Our starting design is an antibody Fv, modelled against a CsbD family protein. It sits on a largely helical patch of the target, with VH along a short loop and the helix leading into it, and VL against the glutamate-rich helix that follows.

The target sequence is: MNWDKIEGNWKQMKGDVKTRWGKLTDDQLDVIDGKREKLAGQLQESYGIGREEAEQQIKEFEDSSR

The starting design is: VH: EVQLVESGGGLVKPGGSLRLSCAASGFTFSDFIMNWVRQAPGKGLEWVGRIQKKRFGAPTDYAAPVKGRFTISRDDSKNTLYLQMNSLKSEDTAVYYCTTKDFSDDRGYSKDYWGQGTLVTVSS VL: QSVLTQPPSVSGAPGQRVTISCTGSSSNIGRGAFVYWYQQLPGTAPKLIIYGNNKRPSGVPDRFSASKSGPSASLAITGLQAEDEADYYCQSLDASLGGVWVFGTGTKVTVL

Predicted structure:
Amino acid sequence: MNWDKIEGNWKQMKGDVKTRWGKLTDDQLDVIDGKREKLAGQLQESYGIGREEAEQQIKEFEDSSR
Amino acid sequence: EVQLVESGGGLVKPGGSLRLSCAASGFTFSDFIMNWVRQAPGKGLEWVGRIQKKRFGAPTDYAAPVKGRFTISRDDSKNTLYLQMNSLKSEDTAVYYCTTKDFSDDRGYSKDYWGQGTLVTVSS
Amino acid sequence: QSVLTQPPSVSGAPGQRVTISCTGSSSNIGRGAFVYWYQQLPGTAPKLIIYGNNKRPSGVPDRFSASKSGPSASLAITGLQAEDEADYYCQSLDASLGGVWVFGTGTKVTVL
């Protein structure tokens, strides 16, 4: 699945995102609102990782999602 | 220049307690997630735990062997990280390091900061 | 404890190439977590020599290189020198442990 589909289905995808990244809160998921760039920034903050690492994790999630 | 300086290590009997400190300078301490890592003599590196930034409530995560016995805290006004170690066991004998990764460079460059370590010996 | 697995030791003569494997799982390296490599000389704190799977911090010689494939990573040291005799650790994030750090079991490099 590509990110355009994930963003278009954000309400349904929020649960999978929260399962994948358990440090994200519901309020943070609402601010993200399906935007890949905002998810990457929040992952950097919550997990203490660099931008490229956050993007790689998002790519793995994208590739594994339907 | 960034510095992390651990202190408070020493000899303690099993069941005892110690509090380690890590004094930070040269960076904005409040902007960093901080980690404790330990290394038993002749053994490998083992992650102990971390503490999140205070603006997010400073939640903590711990490795299973220390959960319930160790407590990480931070005092951002003193630029100091703490590790309270209770119910110490001989398995806790190690050099304890405080450490963090710095991603503030716009190029996404990863840079590590490590202290010199402080030795904790738990022995009868 | 679930960790990244490394051979306990490798050795080589001066000038040779050695490689150190780091075998992870789908909960860490195989899930897109980056691999970091540390060199630890006796009696010192670990020093970062590889970040972001394959990048070198300033001051690390280009004879150190690394790669990642699936759930595994590898560090290579070419032109082996006596000063490379140290312990080496890989490190990544592990999702099954709550998105926290895990270290490899460590590899002692001996220069013959």

Residues are numbered sequentially along each chain, rather than by an antibody convention. All the structures and binding effects here come from computer prediction, and none from the bench.

On the VH side, CDR-H2 gathers around the target's Glu45, framework Asp61 pairs with the target's Lys23, and CDR-H3 covers the target's Gly48, Ile49 and Gly50. VL reaches the target's Arg20, Ile49, Glu52, Glu53 and Gln56. Each mutant is compared with the parent, meaning the best design so far.

We begin with aspartate in place of VL Phe34. This CDR-L1 ring lies across the target's Glu52, Glu53 and Gln56, while its backbone hydrogen-bonds to Glu53. The swap is predicted to weaken binding greatly, and the mutant finds no reliable placement. Losing the broad ring probably hurts, and a negative charge beside the glutamates may add to the cost.

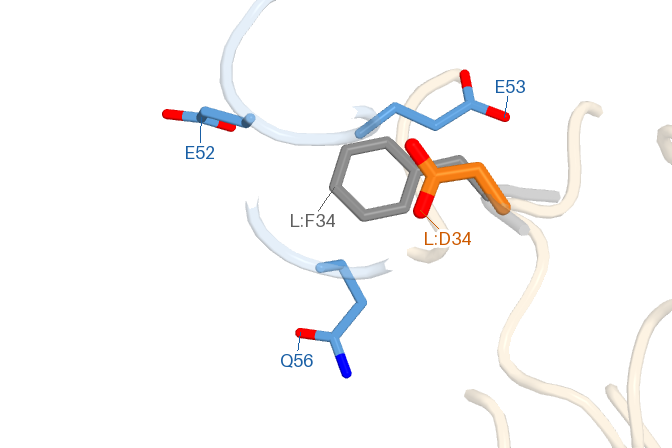
Aspartate in place of VL Phe34, overlaid on the parent's pose near the target's Glu52, Glu53 and Gln56, with the old side chain gray, the new one orange and target residues blue. Throughout, dashed lines are the polar contacts of just the one model drawn; the text counts only contacts that most of the models share.

Next comes glutamate in place of VL Leu93, a CDR-L3 residue resting against the target's Ile49. Predicted binding is far weaker, and the pose becomes uncertain. A carboxylate is presumably a poor partner for this greasy spot.

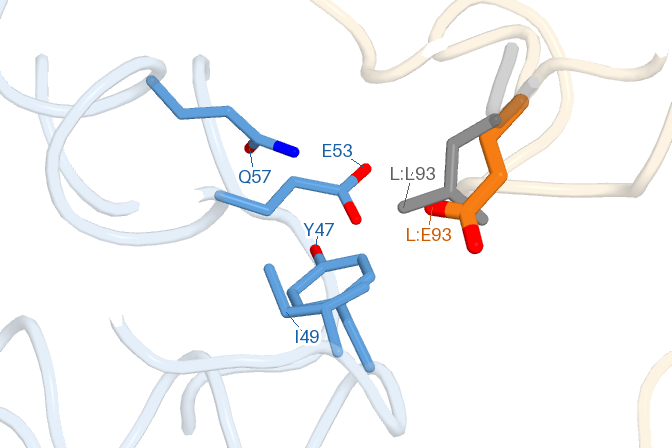
Glutamate in place of VL Leu93, overlaid on the parent's pose beside the target's Tyr47, Ile49, Glu53 and Gln57.

Now take alanine in place of VL Arg31, in CDR-L1. The arginine leans on the target's Arg20 and hydrogen-bonds to it through its own backbone, bringing positive charges close together. The swap is predicted to strengthen binding, and this mutant becomes the parent. Alanine keeps the backbone bond, so relief of repulsion is the likely benefit. The gain comes even though VH Arg50 loses a hydrogen bond to the backbone of the target's Ser46, and VH Arg55 its salt bridge to the target's Glu45.

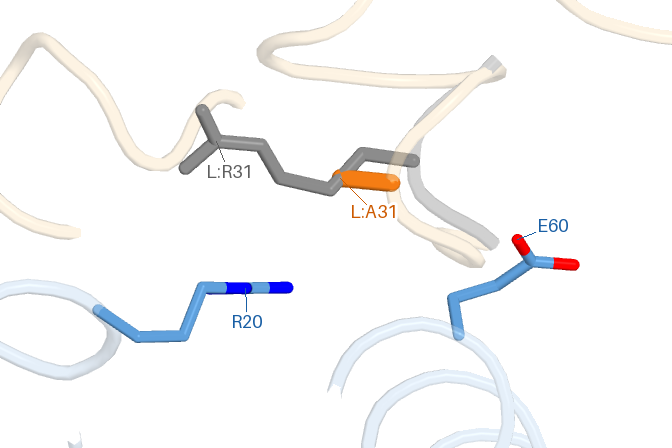
Alanine in place of VL Arg31, with the target's Arg20 and Glu60.

Over in CDR-H2, we try lysine in place of VH Gln52, which hydrogen-bonds to the backbone of the target's Glu45. This is predicted to weaken binding sharply, leaving no dependable pose. A nearby glutamate might seem to invite lysine, but the partner here is backbone, which a neutral amide may fit better.

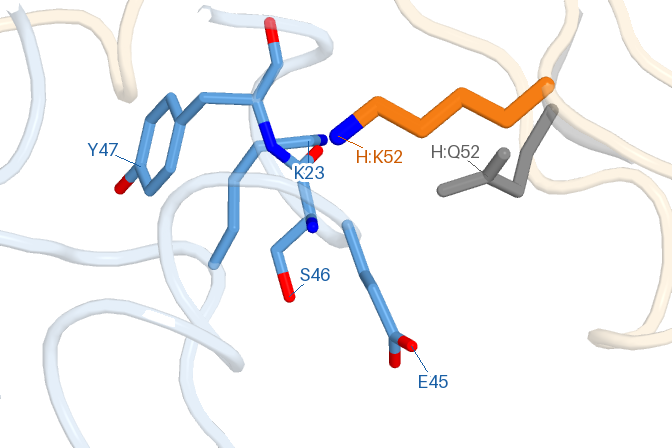
Lysine in place of VH Gln52, overlaid on the parent's pose near the target's Lys23, Glu45, Ser46 and Tyr47.

The next mutant combines tyrosine in place of VL Phe34 with arginine in place of VL Leu93. The phenylalanine still covers the target's Glu52, Glu53 and Gln56, while in this parent the leucine rests on the target's Tyr47. Together they are predicted to weaken binding severely. The complex is too uncertain to read, and we cannot divide the blame between the added hydroxyl and the added charge.

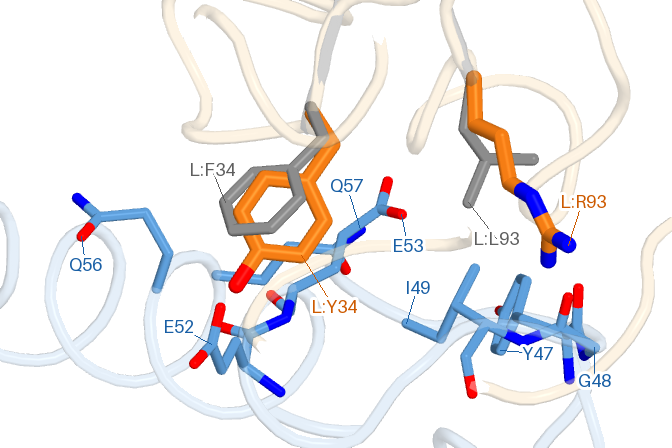
Tyrosine in place of VL Phe34 and arginine in place of VL Leu93, overlaid on the parent's pose along the target's Tyr47 to Ile49, Glu52, Glu53 and Gln56.

What about tyrosine alone in place of VL Leu93, against the target's Tyr47? Binding is predicted to be much weaker. The new ring only grazes the target's Tyr47 and Glu53, and a hydrogen bond gained between VH Arg50 and the backbone of that Tyr47 does not compensate. The site seems to favor leucine's compact, nonpolar shape.

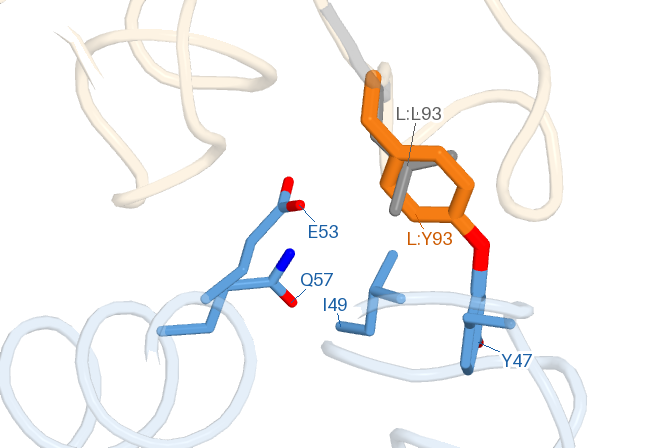
Tyrosine in place of VL Leu93, with the target's Tyr47, Ile49, Glu53 and Gln57.

We turn to arginine in place of VL Phe34, the ring over the target's Glu52, Glu53 and Gln56. The prediction is a large weakening of binding, with no trustworthy pose. Since both charges fare badly here, the ring's contact with the hydrocarbon stems of those side chains probably matters more than matching their charge.

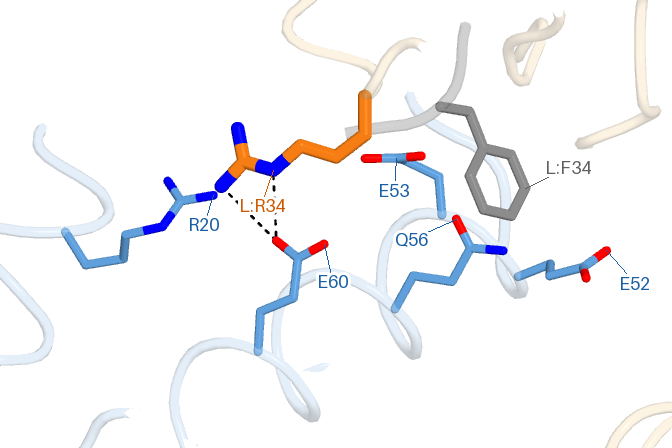
Arginine in place of VL Phe34, with the target's Arg20, Glu52, Glu53, Gln56 and Glu60.

In CDR-L2, we put asparagine in place of VL Lys55, which forms a salt bridge with the target's Glu52. That is predicted to weaken binding. Asparagine holds no lasting contact with the target, probably because it lacks both lysine's reach and its charge.

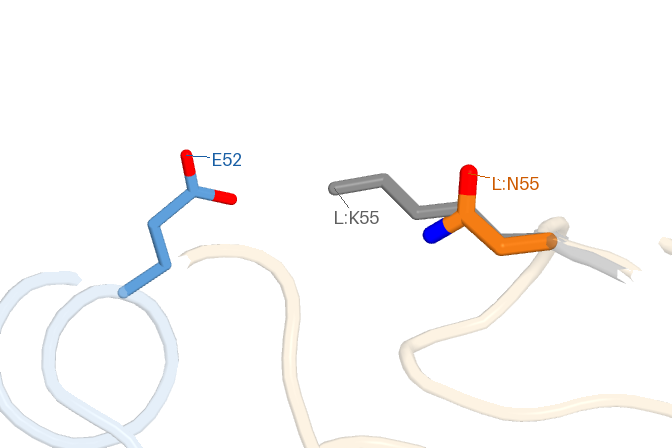
Asparagine in place of VL Lys55, with the target's Glu52.

Then comes alanine in place of VH Phe103, the CDR-H3 ring covering the target's Gly48, Ile49 and Gly50. Predicted binding weakens. Alanine merely brushes that loop, whose glycines leave backbone open to a flat ring. Elsewhere, VH Arg50 settles against the target's Lys23 and regains its bond to the target's Ser46, and the VL Gly98 backbone bonds to Lys23. These gains apparently cannot replace the lost cover.

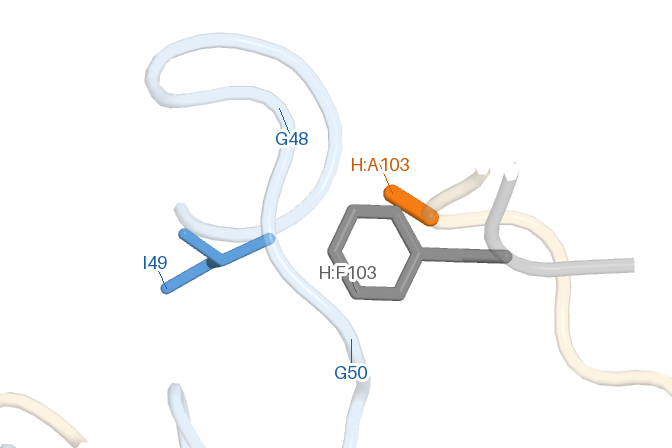
Alanine in place of VH Phe103, with the target's Gly48, Ile49 and Gly50.

Now we pair asparagine in place of VH Gln52 with serine in place of VL Ala33. The glutamine bonds to the backbone of the target's Glu45, and the CDR-L1 alanine lightly touches the target's Glu53 and Gln57. The pair is predicted to strengthen binding, so both swaps join the parent. Asparagine preserves the backbone bond with a shorter amide, and serine adds a hydrogen bond to Gln57. That new bond is a plausible contributor, but neither swap is tested alone.

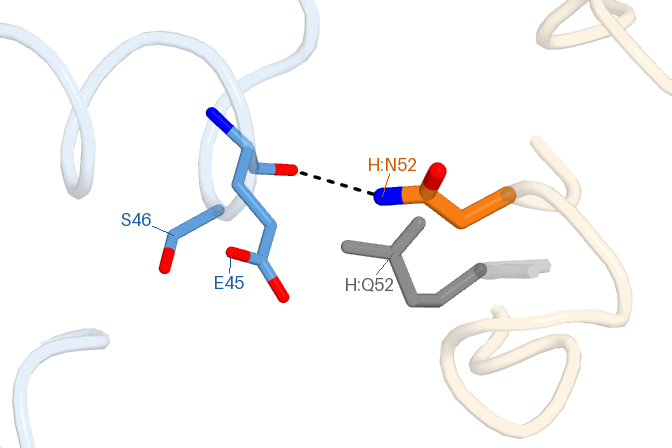
Asparagine in place of VH Gln52, with the target's Glu45 and Ser46.

Consider aspartate in place of VL Tyr36, which hydrogen-bonds to the target's Glu53 from CDR-L1. This mutant is predicted to bind more weakly. Aspartate makes no persistent contact, and the bond from VL Ser33 to the target's Gln57 also disappears. A short acid is presumably unable to stand in for a long hydrogen-bond donor facing a glutamate.

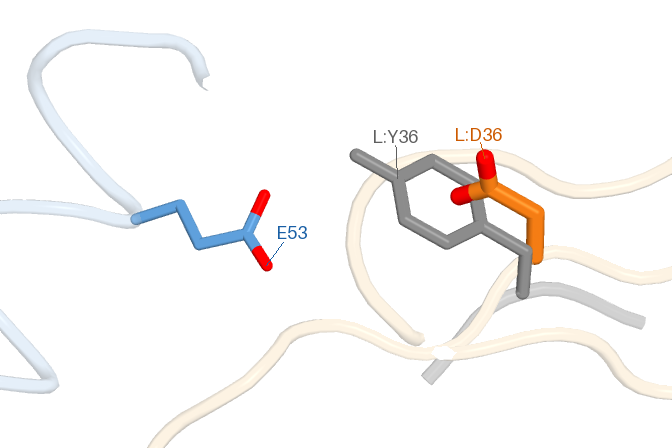
Aspartate in place of VL Tyr36, with the target's Glu53.

The following mutant has aspartate in place of VH Arg107, in CDR-H3, and aspartate in place of VL Gly98, in CDR-L3. The arginine just reaches the target's Glu52, and the glycine skims the target's Lys23 and Tyr47. The combination is predicted to weaken binding. VH Asp107 has no stable partner on the target, while VL Asp98 keeps the same faint contacts without forming a salt bridge. Reversing a charge near Glu52 may cost something, but these slight contacts do not settle the cause.

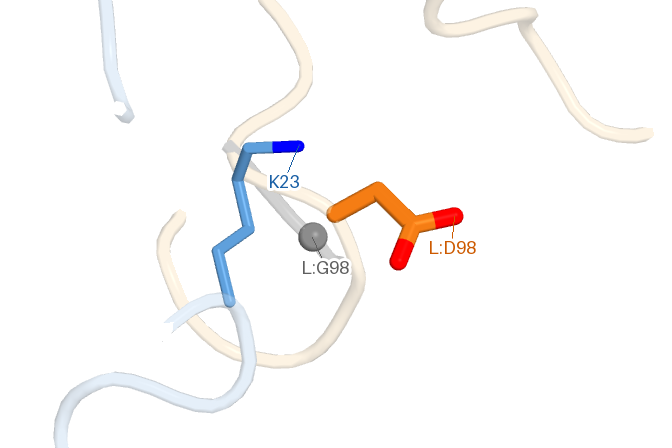
Aspartate in place of VL Gly98, with the target's Lys23.

Within CDR-L1, we combine alanine in place of VL Gly30 with aspartate in place of VL Ser33. The glycine is in glancing contact with the target's Glu60, and the serine bonds to the target's Gln57. Predicted binding weakens steeply, and the Fv has no clear placement. The aspartate may be repelled by this acidic helix, or the loop may need glycine's flexibility.

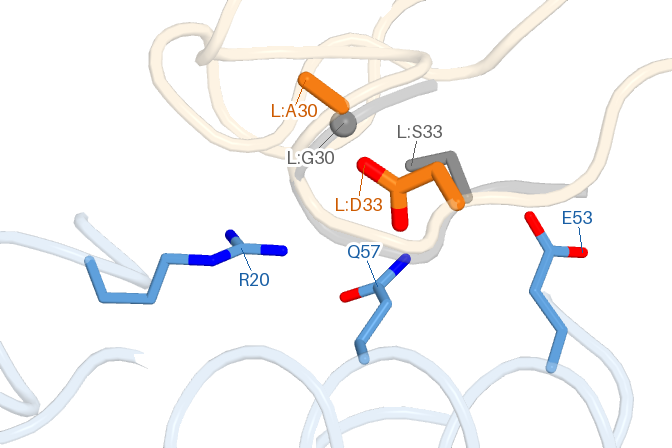
Alanine in place of VL Gly30 and aspartate in place of VL Ser33, overlaid on the parent's pose near the target's Arg20, Glu53 and Gln57.

Staying in that loop, we try asparagine in place of VL Gly32 with tryptophan in place of VL Tyr36. The glycine skirts the target's Glu53, Gln56, Gln57 and Glu60, and the tyrosine bonds to Glu53. These swaps are predicted to weaken binding heavily, and the pose is again unreliable. Both add bulk close to the helix, so crowding is possible, though either could be responsible.

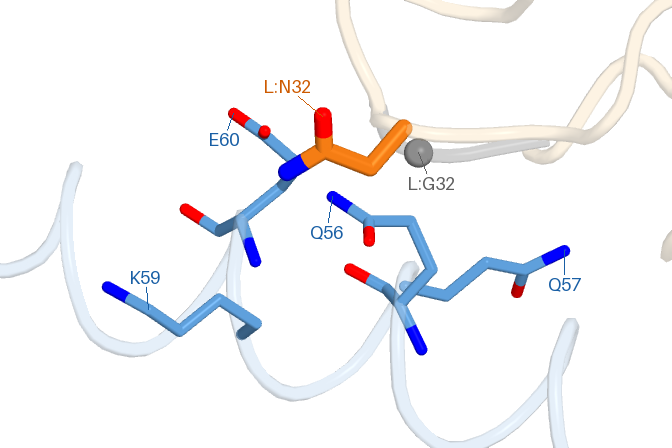
Asparagine in place of VL Gly32, overlaid on the parent's pose beside the target's Gln56, Gln57, Lys59 and Glu60.

Now we put arginine back in place of VL Ala31, whose backbone bonds to the target's Arg20. In this parent, the swap is predicted to weaken binding greatly. Arginine keeps that bond, adds one to the backbone of Arg20 and presses against the residue, but the like charges are neighbors again. Repulsion appears to outweigh the extra contact, in agreement with the earlier swap here.

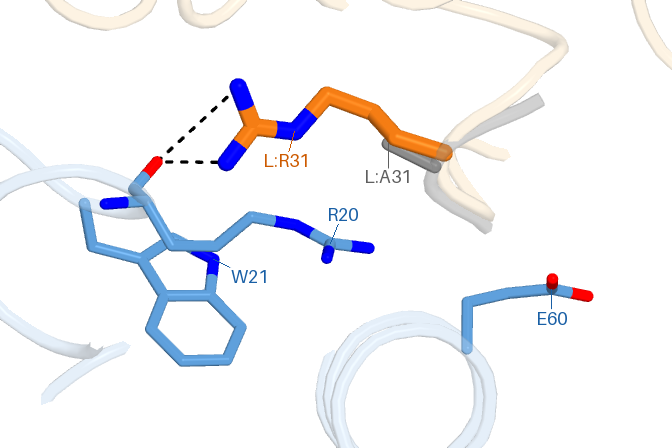
Arginine in place of VL Ala31, with the target's Arg20, Trp21 and Glu60.

Next is leucine in place of VL Phe34, on the target's Glu52, Glu53 and Gln56. Binding is predicted to be far weaker, and no convincing pose emerges. Being hydrophobic is apparently not enough, which points to the ring's flat shape.

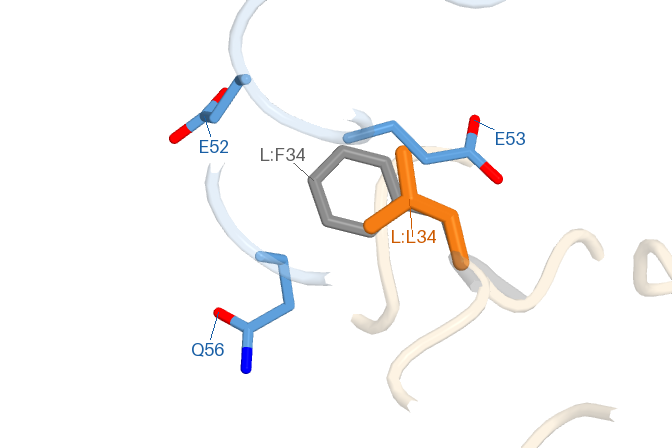
Leucine in place of VL Phe34, overlaid on the parent's pose against the target's Glu52, Glu53 and Gln56.

We also try asparagine in place of VL Phe34, facing those same target residues. This too is predicted to weaken binding by a wide margin, with the placement left in doubt. A small amide could offer hydrogen bonds, but probably cannot cover the surface as the ring does.

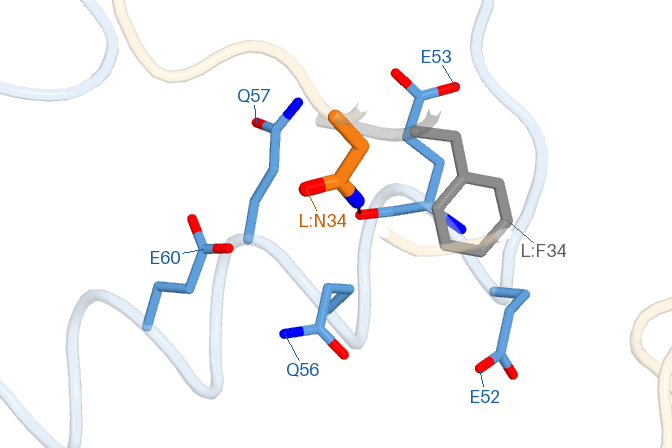
Asparagine in place of VL Phe34, with the target's Glu52, Glu53, Gln56, Gln57 and Glu60.

In CDR-L3, we put leucine in place of VL Ala95, which makes only light contact with the target's Arg20 and Tyr47. The swap is predicted to strengthen binding greatly, and it is kept. Leucine nestles against the target's Arg20, Trp21, Tyr47 and Gln57. It seems to fill a partly aromatic hollow that alanine leaves mostly empty.

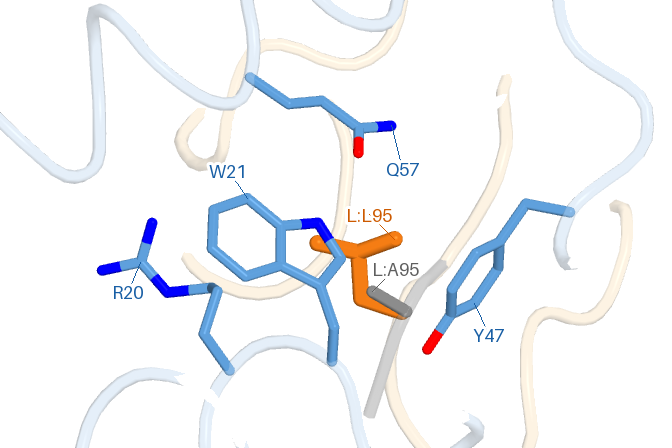
Leucine in place of VL Ala95, with the target's Arg20, Trp21, Tyr47 and Gln57.

That mutant is the best design overall, carrying VH Asn52 along with VL Ala31, Ser33 and Leu95. It is predicted to bind much more strongly than the starting design, and its interface is modelled with confidence.

Its sequence is: VH: EVQLVESGGGLVKPGGSLRLSCAASGFTFSDFIMNWVRQAPGKGLEWVGRINKKRFGAPTDYAAPVKGRFTISRDDSKNTLYLQMNSLKSEDTAVYYCTTKDFSDDRGYSKDYWGQGTLVTVSS VL: QSVLTQPPSVSGAPGQRVTISCTGSSSNIGAGSFVYWYQQLPGTAPKLIIYGNNKRPSGVPDRFSASKSGPSASLAITGLQAEDEADYYCQSLDLSLGGVWVFGTGTKVTVL

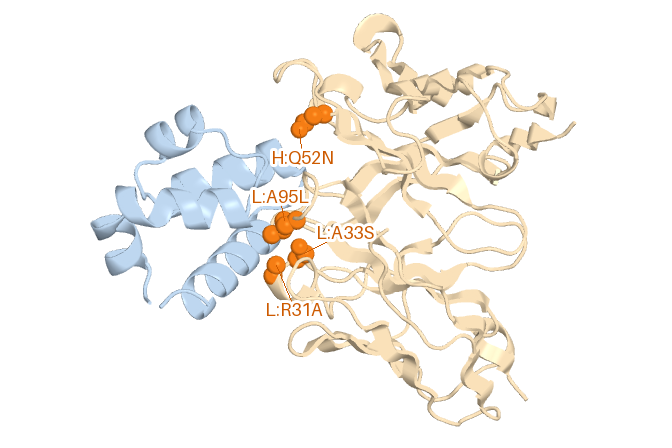
The whole final complex, with the target pale blue, the binder pale orange and the side chains that differ from the start as orange spheres.

So what does this target want? The predictions favor well-fitted nonpolar side chains: phenylalanine at VL 34 across the target's Glu52, Glu53 and Gln56, leucine at VL 93 on its Tyr47, leucine at VL 95 by its Trp21 and Tyr47, and phenylalanine at VH 103 over its glycine-rich loop.

Around these, they favor polar groups with the reach to meet a specific partner: VL Lys55 for the target's Glu52, and VL Tyr36 for its Glu53. A neutral amide at VH 52 for the target's Glu45 backbone and serine at VL 33 for its Gln57 are favored as a pair. VH Ile33, Phe56 and Asp61 also contact the target's Gly48, Glu45 and Lys23, respectively, in the final model, though their importance is untested.

The predictions argue against arginine at VL 31, where a small neutral residue sits better beside the target's Arg20. They also disfavor lysine at VH 52, charge or a large ring at VL 93, acids facing the glutamate-rich helix, and giving up the phenylalanine at VL 34, even for a side chain whose charge looks complementary.